# Substitutions in a minibinder against a Caldivirga DUF4065 protein

The starting design is a 63-residue minibinder that lays its first helix across a DUF4065 domain-containing protein from Caldivirga, with support from its second helix.

Target sequence: MDALMRFMRITIKGGLRIFTVMEDIRKCILLDSIRMLDGSCSIDKLALLMYIVDKQSGFSVFTWSIEDYFPVSQDFLDTVEELRRGGYVVVDNGKVSVTDAVFDSSACSNHWLYGRLISYVSDVIGKYKGKDVNELLSEVVEIP

Starting binder: SELIEKIINAILAKKQYMYRIIELEESGDYSAENIQKLAEAKQKYEQYSREMKRLEKELLAQQ

In silico complex, binder last:
């Protein structure tokens, strides 16, 4: 592998390095969230919870748009897929579950954004853990 | 309200048939049986799409 090419990509794309740290934070937050939900949840429920976290925190960890009154985020879905491809979650029938694989969270654990986000995640999951997708959607959707 | 609950249910039903359509299209199965399943899923998706719009109009008329 050409280590110089990898180094040049990091250096030329200073924003790429920041983007890479953000992707690690997204992965850490999703894994932590699923663990707080006893190791598994539906992908739709996880999306609604992360939407609430982003709205309450204002950090916009994921980019959301509303499609047919439901929040959708390509970077959220990409992050779930990256976790699945890495073996950190399994996805089956619309449900995501953590595995025994250990994610290297070193980029996350001391980052100020992660520290702020995990507090919001804990609060949101604590409030909404017992609600199903219908109840969550009714809490966040604004129907005119 | 009961109208809002109907809208929520229609949103989720539409989304479930959207996933079903994607699953069938990505399966690579072009048998007559799978083509029929895909057509039925698309019909259901459009049915709930129309129901969603009808319920939205009904909700706006209440306001």
């Amino acid at each position: 592998m050409d280590a110089l090419m990898r180094f040049m990509r990091i250096t030329i794309k200073g924003g790429l390095r920041i983007f890479t740290v953000m992707e690690d934070i997204r992965k850490c937050i999703l894994l932590d969230s699923i663990r707080m939900l006893d190791g598994s949840c539906s992908i739709d429920k996880l999306a609604l919870l992360m939407y609430i976290v982003d709205k309450q925190s204002g950090f916009s960890v994921f980019t959301w748009s509303i499609e047919d009154y439901f929040p959708v985020s390509q970077d959220f879905l990409d992050t779930v897929e990256e976790l699945r491809r890495g073996g950190y979650v399994v996805v089956d029938n619309g449900k995501v579950s953590v595995t025994d694989a250990v994610f290297d969270s070193s980029a996350c654990s001391n980052h100020w954004l992660y520290g702020r986000l995990i507090s919001y995640v804990s609060d949101v999951i604590g409030k909404y853990k017992g609600k199903d997708v219908n109840e969550l959607l009714s809490e966040v959707v604004e129907i005119p | 309200s009961e109208l809002i609950e109907k809208i929520i249910n229609a949103i989720l039903a539409k989304k479930q048939y959207m996933y079903r359509i994607i699953e069938l299209e990505e399966s690579g199965d072009y048998s007559a049986e799978n083509i029929q399943k895909l057509a039925e899923a698309k019909q259901k998706y459009e049915q709930y799409s129309r129901e969603m719009k009808r319920l939205e109009k009904e909700l706006l008329a209440q306001q």

On binder helix 1, Ile8, Ile11 and Leu12 cover a largely hydrophobic patch that includes target Tyr69, Phe70 and Leu137. Binder Lys14 and Lys15 pair with target Asp68 and Asp44, respectively. None of these binders has been made or assayed; all structures and binding effects are predictions.

## L59Y and L60F

Q: What happens when two helix 2 leucines become aromatic?

A: Predicted binding is about the same, so the start remains the parent sequence, the best design so far. The leucines touch target Ile143 and Pro144, but the mutant cannot be placed reliably, leaving the rings' contacts unknown.

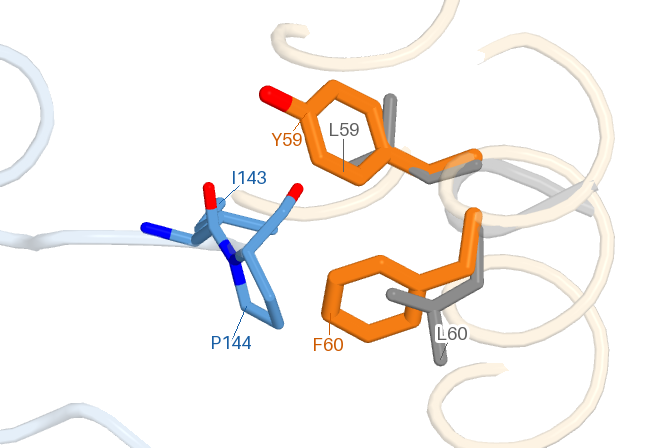
L59Y and L60F overlaid on the earlier pose, with old side chains gray, new ones orange, and target Ile143 and Pro144 blue. Each close-up shows one of several predicted models, with close polar atoms joined by dashes; some don't hold up in repeat predictions, and the text doesn't count them.

## L60M

Q: How does flexible methionine compare at position 60?

A: Expected affinity holds level, and the parent sequence stays. Leucine rests against target Pro144, whereas methionine only grazes it in a shifted pose, suggesting that close packing here matters little.

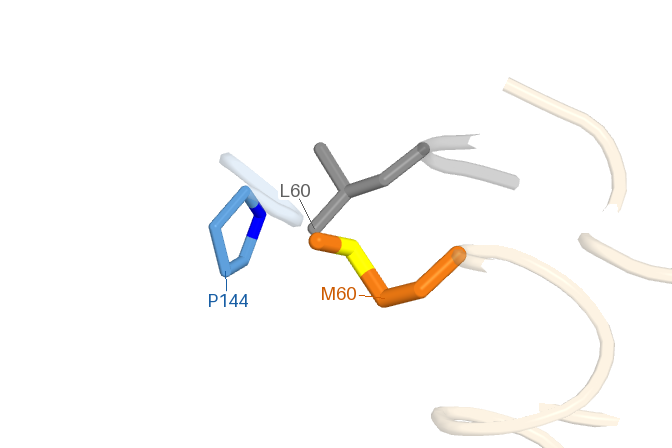
L60M beside target Pro144.

## K15L

Q: What if Lys15 on helix 1 becomes leucine?

A: This mutant is predicted to bind more weakly. Lysine lies against target Phe70 and forms a salt bridge with Asp44. Leucine's placement is uncertain, but its lack of charge is a likely cause.

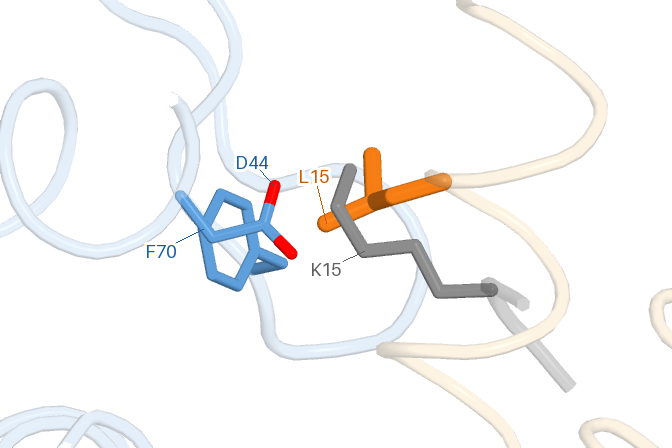
K15L with target Asp44 and Phe70.

## I8Q

Q: How does glutamine fare at position 8 of helix 1?

A: The substitution is expected to reduce affinity. Isoleucine nestles among target Asn134, Leu137, Ser138 and Val141. No dependable pose emerges, though a polar amide probably suits this partly greasy surface less well.

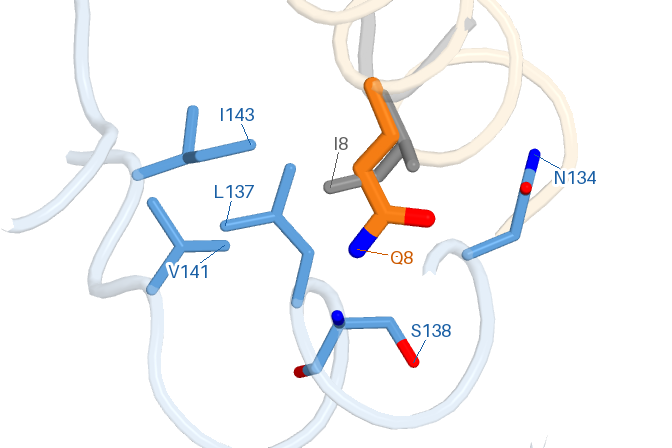
I8Q overlaid on the earlier pose near target Asn134, Leu137, Ser138, Val141 and Ile143.

## K14Y

Q: What follows when tyrosine replaces Lys14 on helix 1?

A: The modelled interface deteriorates. The ring's position is unresolved, but neutral tyrosine cannot reproduce lysine's salt bridge to target Asp68, which may explain the result.

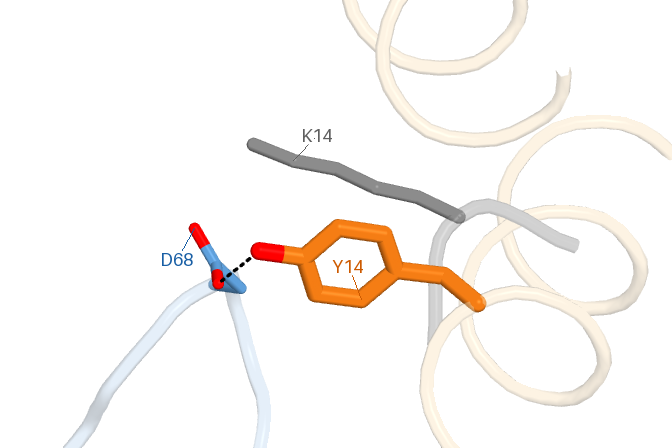
K14Y beside target Asp68.

## K14F

Q: And phenylalanine at the same position?

A: It too is expected to give a weaker binder, again without a trustworthy pose. With or without a hydroxyl, a ring appears to be a poor substitute for the charge facing target Asp68.

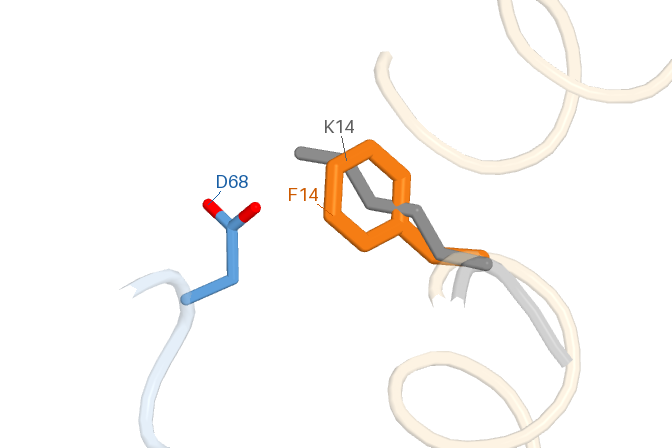
K14F overlaid on the earlier pose beside target Asp68.

## I7S and K15D

Q: What do serine at 7 and aspartate at 15 do together on helix 1?

A: The pair is expected to reduce affinity. Serine shrinks the side chain that meets target Ile143, while aspartate would bring like charge toward target Asp44. Either could be responsible, and the mutant's pose is uncertain.

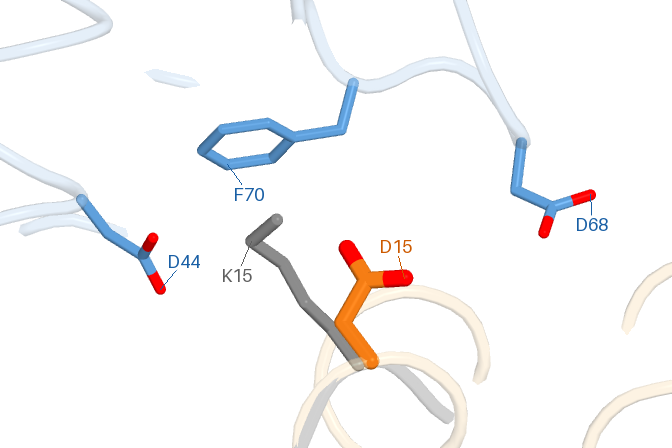
K15D overlaid on the earlier pose near target Asp44, Asp68 and Phe70.

## I4K and L59M

Q: What about lysine at 4 on helix 1, with methionine at 59 on helix 2?

A: The modelled interface improves, and this mutant becomes the parent sequence. Binder Ile4 has no steady contact, whereas Lys4 donates a hydrogen bond to the backbone of target Ser138. Methionine keeps leucine's contact with target Ile143. Elsewhere, binder Glu56 gains packing against target Tyr69, and binder Lys14 loses its packing against target Asp68 while keeping the salt bridge. Neither substitution can be credited alone.

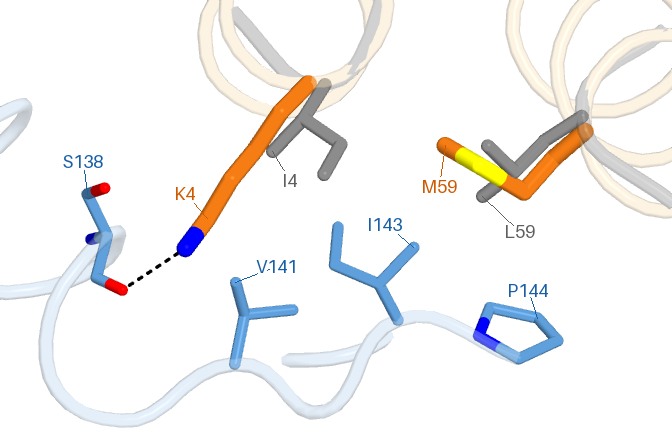
I4K and L59M near target Ser138, Val141, Ile143 and Pro144, with the old binder overlaid on the new pose.

## E56I

Q: What if Glu56 on helix 2 becomes isoleucine?

A: The mutant is predicted to bind more weakly. Glutamate both leans on target Tyr69 and hydrogen-bonds to it. Isoleucine cannot make that bond, a plausible cost, although its own contacts are unresolved.

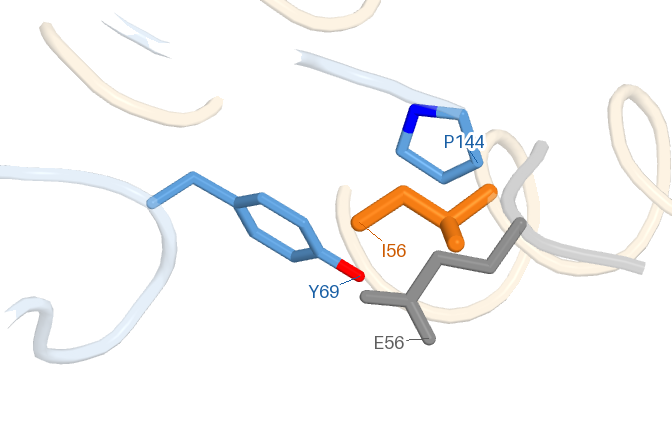
E56I with target Tyr69 and Pro144.

## K15R

Q: How does arginine compare with lysine at position 15?

A: It is expected to enhance affinity greatly, and it joins the parent sequence. Arginine keeps the same target partners, Asp44 and Phe70, but its flat guanidinium group may fit a carboxylate and a neighbouring ring better.

The pose also shifts. Binder Tyr19 gains contact with target Ile43 and Gly94, while binder Lys4 loses its hydrogen bond and Ile8 leaves target Leu137 and Val141. Some of the benefit may therefore come from reseating the helix.

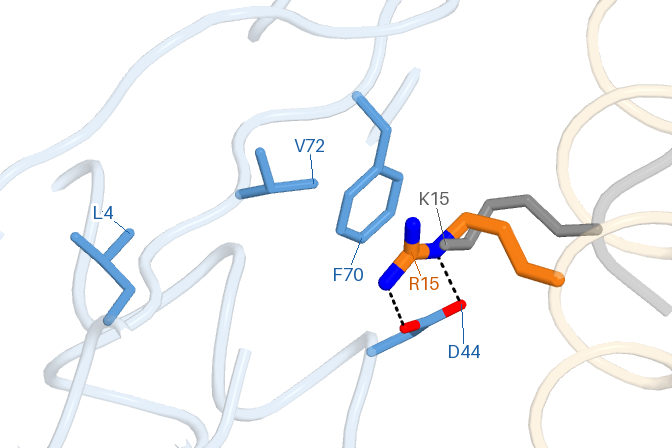
K15R among target Leu4, Asp44, Phe70 and Val72.

## R15E

Q: What happens when glutamate reverses that charge?

A: The modelled interface deteriorates sharply. Glutamate still touches target Phe70, but the salt bridge to Asp44 disappears, as does the hydrogen bond from binder Tyr19 to that aspartate. Charge repulsion probably disrupts both, and new packing elsewhere does not compensate.

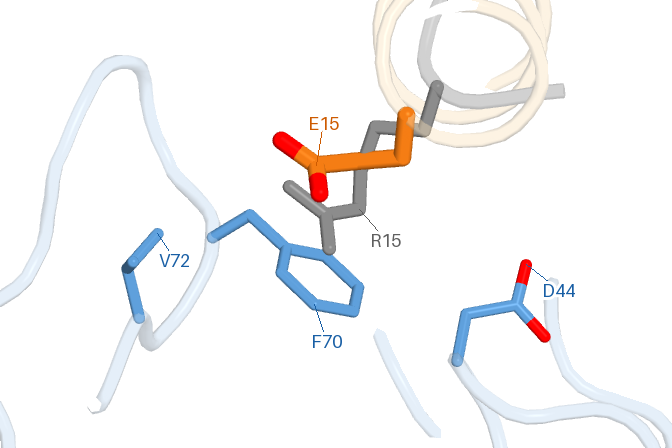
R15E with target Asp44, Phe70 and Val72.

## Q36K

Q: What does lysine do at position 36 of helix 2?

A: Predicted affinity is essentially unchanged, and the substitution is not kept. Neither side chain makes steady contact with the target, consistent with a position outside the interface.

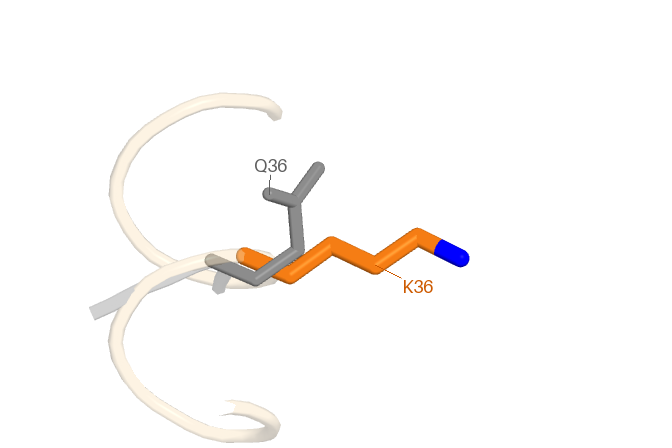
Q36K, with no target residue near enough to draw.

## Y19V

Q: How does valine fare in place of Tyr19 on helix 1?

A: This is expected to be a much weaker binder. Tyrosine lies against target Ile43, Asp44 and Gly94 and hydrogen-bonds to Asp44; short valine holds none of these contacts. Binder Lys4 and Ile8 regain earlier contacts without making up the loss.

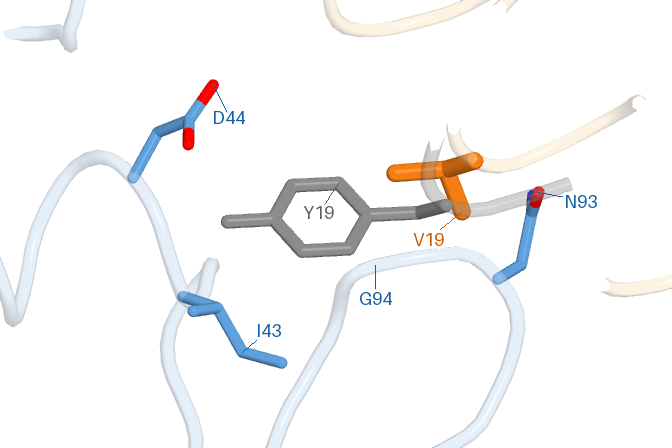
Y19V near target Ile43, Asp44, Asn93 and Gly94.

## K14W

Q: What about tryptophan at position 14?

A: The mutant is predicted to bind more weakly. The indole rests on target Asp68 in place of the salt bridge, and binder Leu12 loses touch with target Phe70. Every aromatic tried here points toward a preference for positive charge.

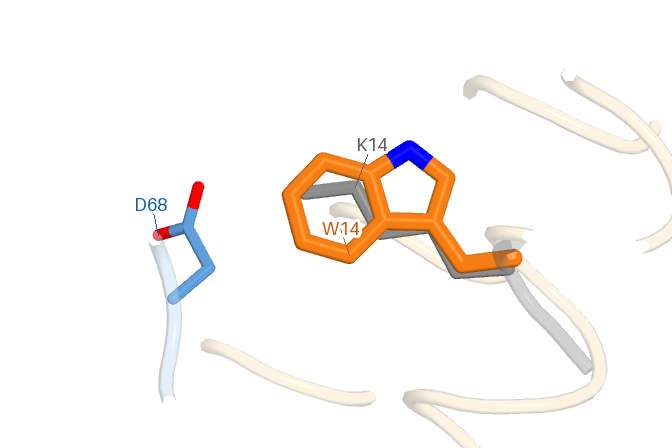
K14W beside target Asp68.

## L12Y

Q: What follows when Leu12 on helix 1 becomes tyrosine?

A: The substitution is expected to reduce affinity greatly. Leucine fits among target Phe70, Val133, Asn134 and Leu137, while tyrosine keeps only Val133 and Asn134. Binder Tyr19 and Met59 also lose packing, suggesting that the bulky ring disturbs the wider fit.

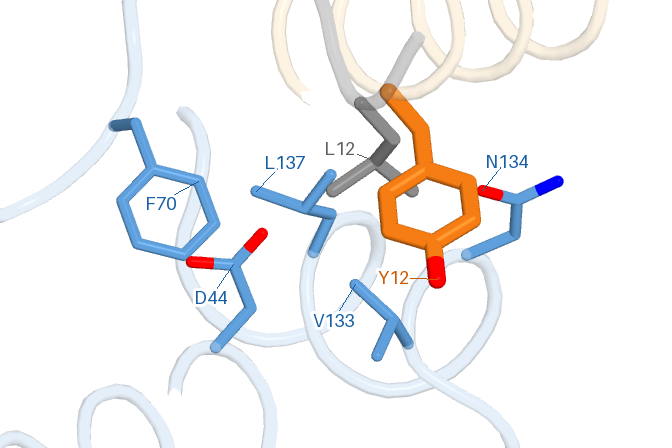
L12Y among target Asp44, Phe70, Val133, Asn134 and Leu137.

## L12K

Q: And lysine at position 12?

A: The modelled interface deteriorates, though less severely. Lysine gives up leucine's hydrophobic contacts and merely brushes target Asn134. Its charge probably suits the patch poorly, but a flexible chain may be easier to accommodate than a ring.

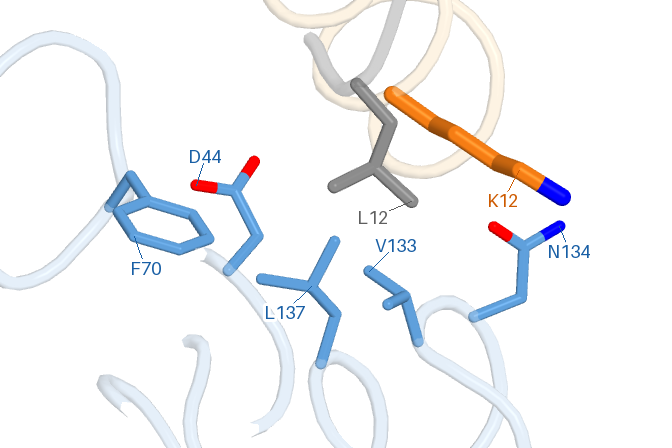
L12K among target Asp44, Phe70, Val133, Asn134 and Leu137.

## I7F

Q: How does phenylalanine compare with isoleucine at position 7?

A: The mutant is predicted to bind more tightly and becomes the parent sequence. Isoleucine reaches only target Ile143, whereas phenylalanine also meets Tyr69 and Pro144. The broader nonpolar surface seems to bridge a target loop and the chain's end.

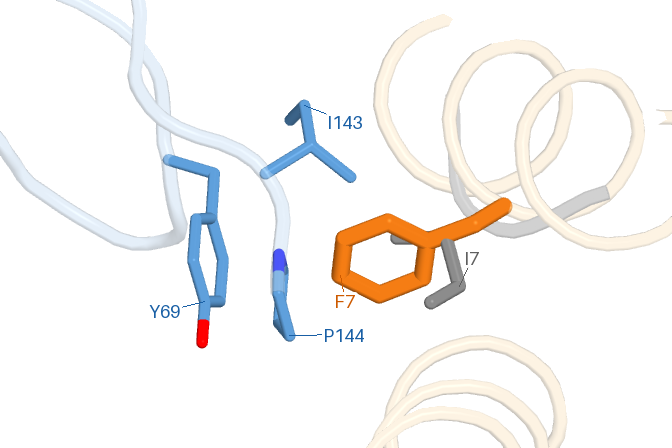
I7F with target Tyr69, Ile143 and Pro144.

## Y19A

Q: What if Tyr19 now becomes alanine?

A: A weaker binder is expected, so tyrosine stays. Like valine, alanine loses the contacts with target Ile43, Asp44 and Gly94. Binder Arg15 also stops packing against Asp44, hinting that tyrosine helps organize this region.

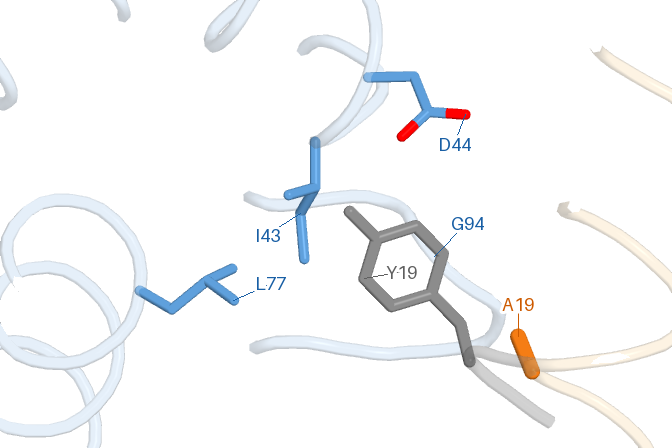
Y19A near target Ile43, Asp44, Leu77 and Gly94.

## I4K, I7F, K15R and L59M together

The best design carries these four substitutions. Its interface is modelled with confidence, and it is predicted to bind far more tightly than the start.

Final binder: SELKEKFINAILAKRQYMYRIIELEESGDYSAENIQKLAEAKQKYEQYSREMKRLEKEMLAQQ

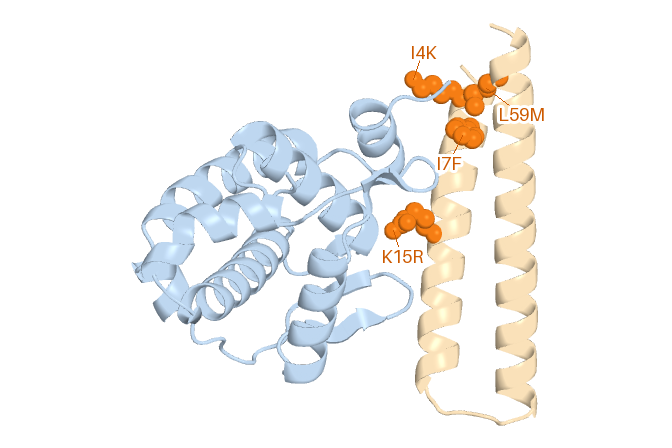
The final complex, with target pale blue, binder pale orange, and the side chains changed by I4K, I7F, K15R and L59M as orange spheres.

The predictions favor a first helix that grips target Asp44 with both arginine at binder position 15 and tyrosine at 19, while lysine at 14 pairs with target Asp68. The hydrophobic surface calls for matched shapes: leucine at binder position 12, isoleucine at 8 and the broader phenylalanine at 7.

On helix 2, they favor glutamate at 56 to hydrogen-bond with target Tyr69. Binder Lys4 and Met59 are supported only as a pair, and positions 36 and 60 tolerate the changes tried. The substitutions to avoid are leucine or an acid at 15, small side chains at 19, aromatics at 14, tyrosine or lysine at 12, glutamine at 8 and isoleucine at 56.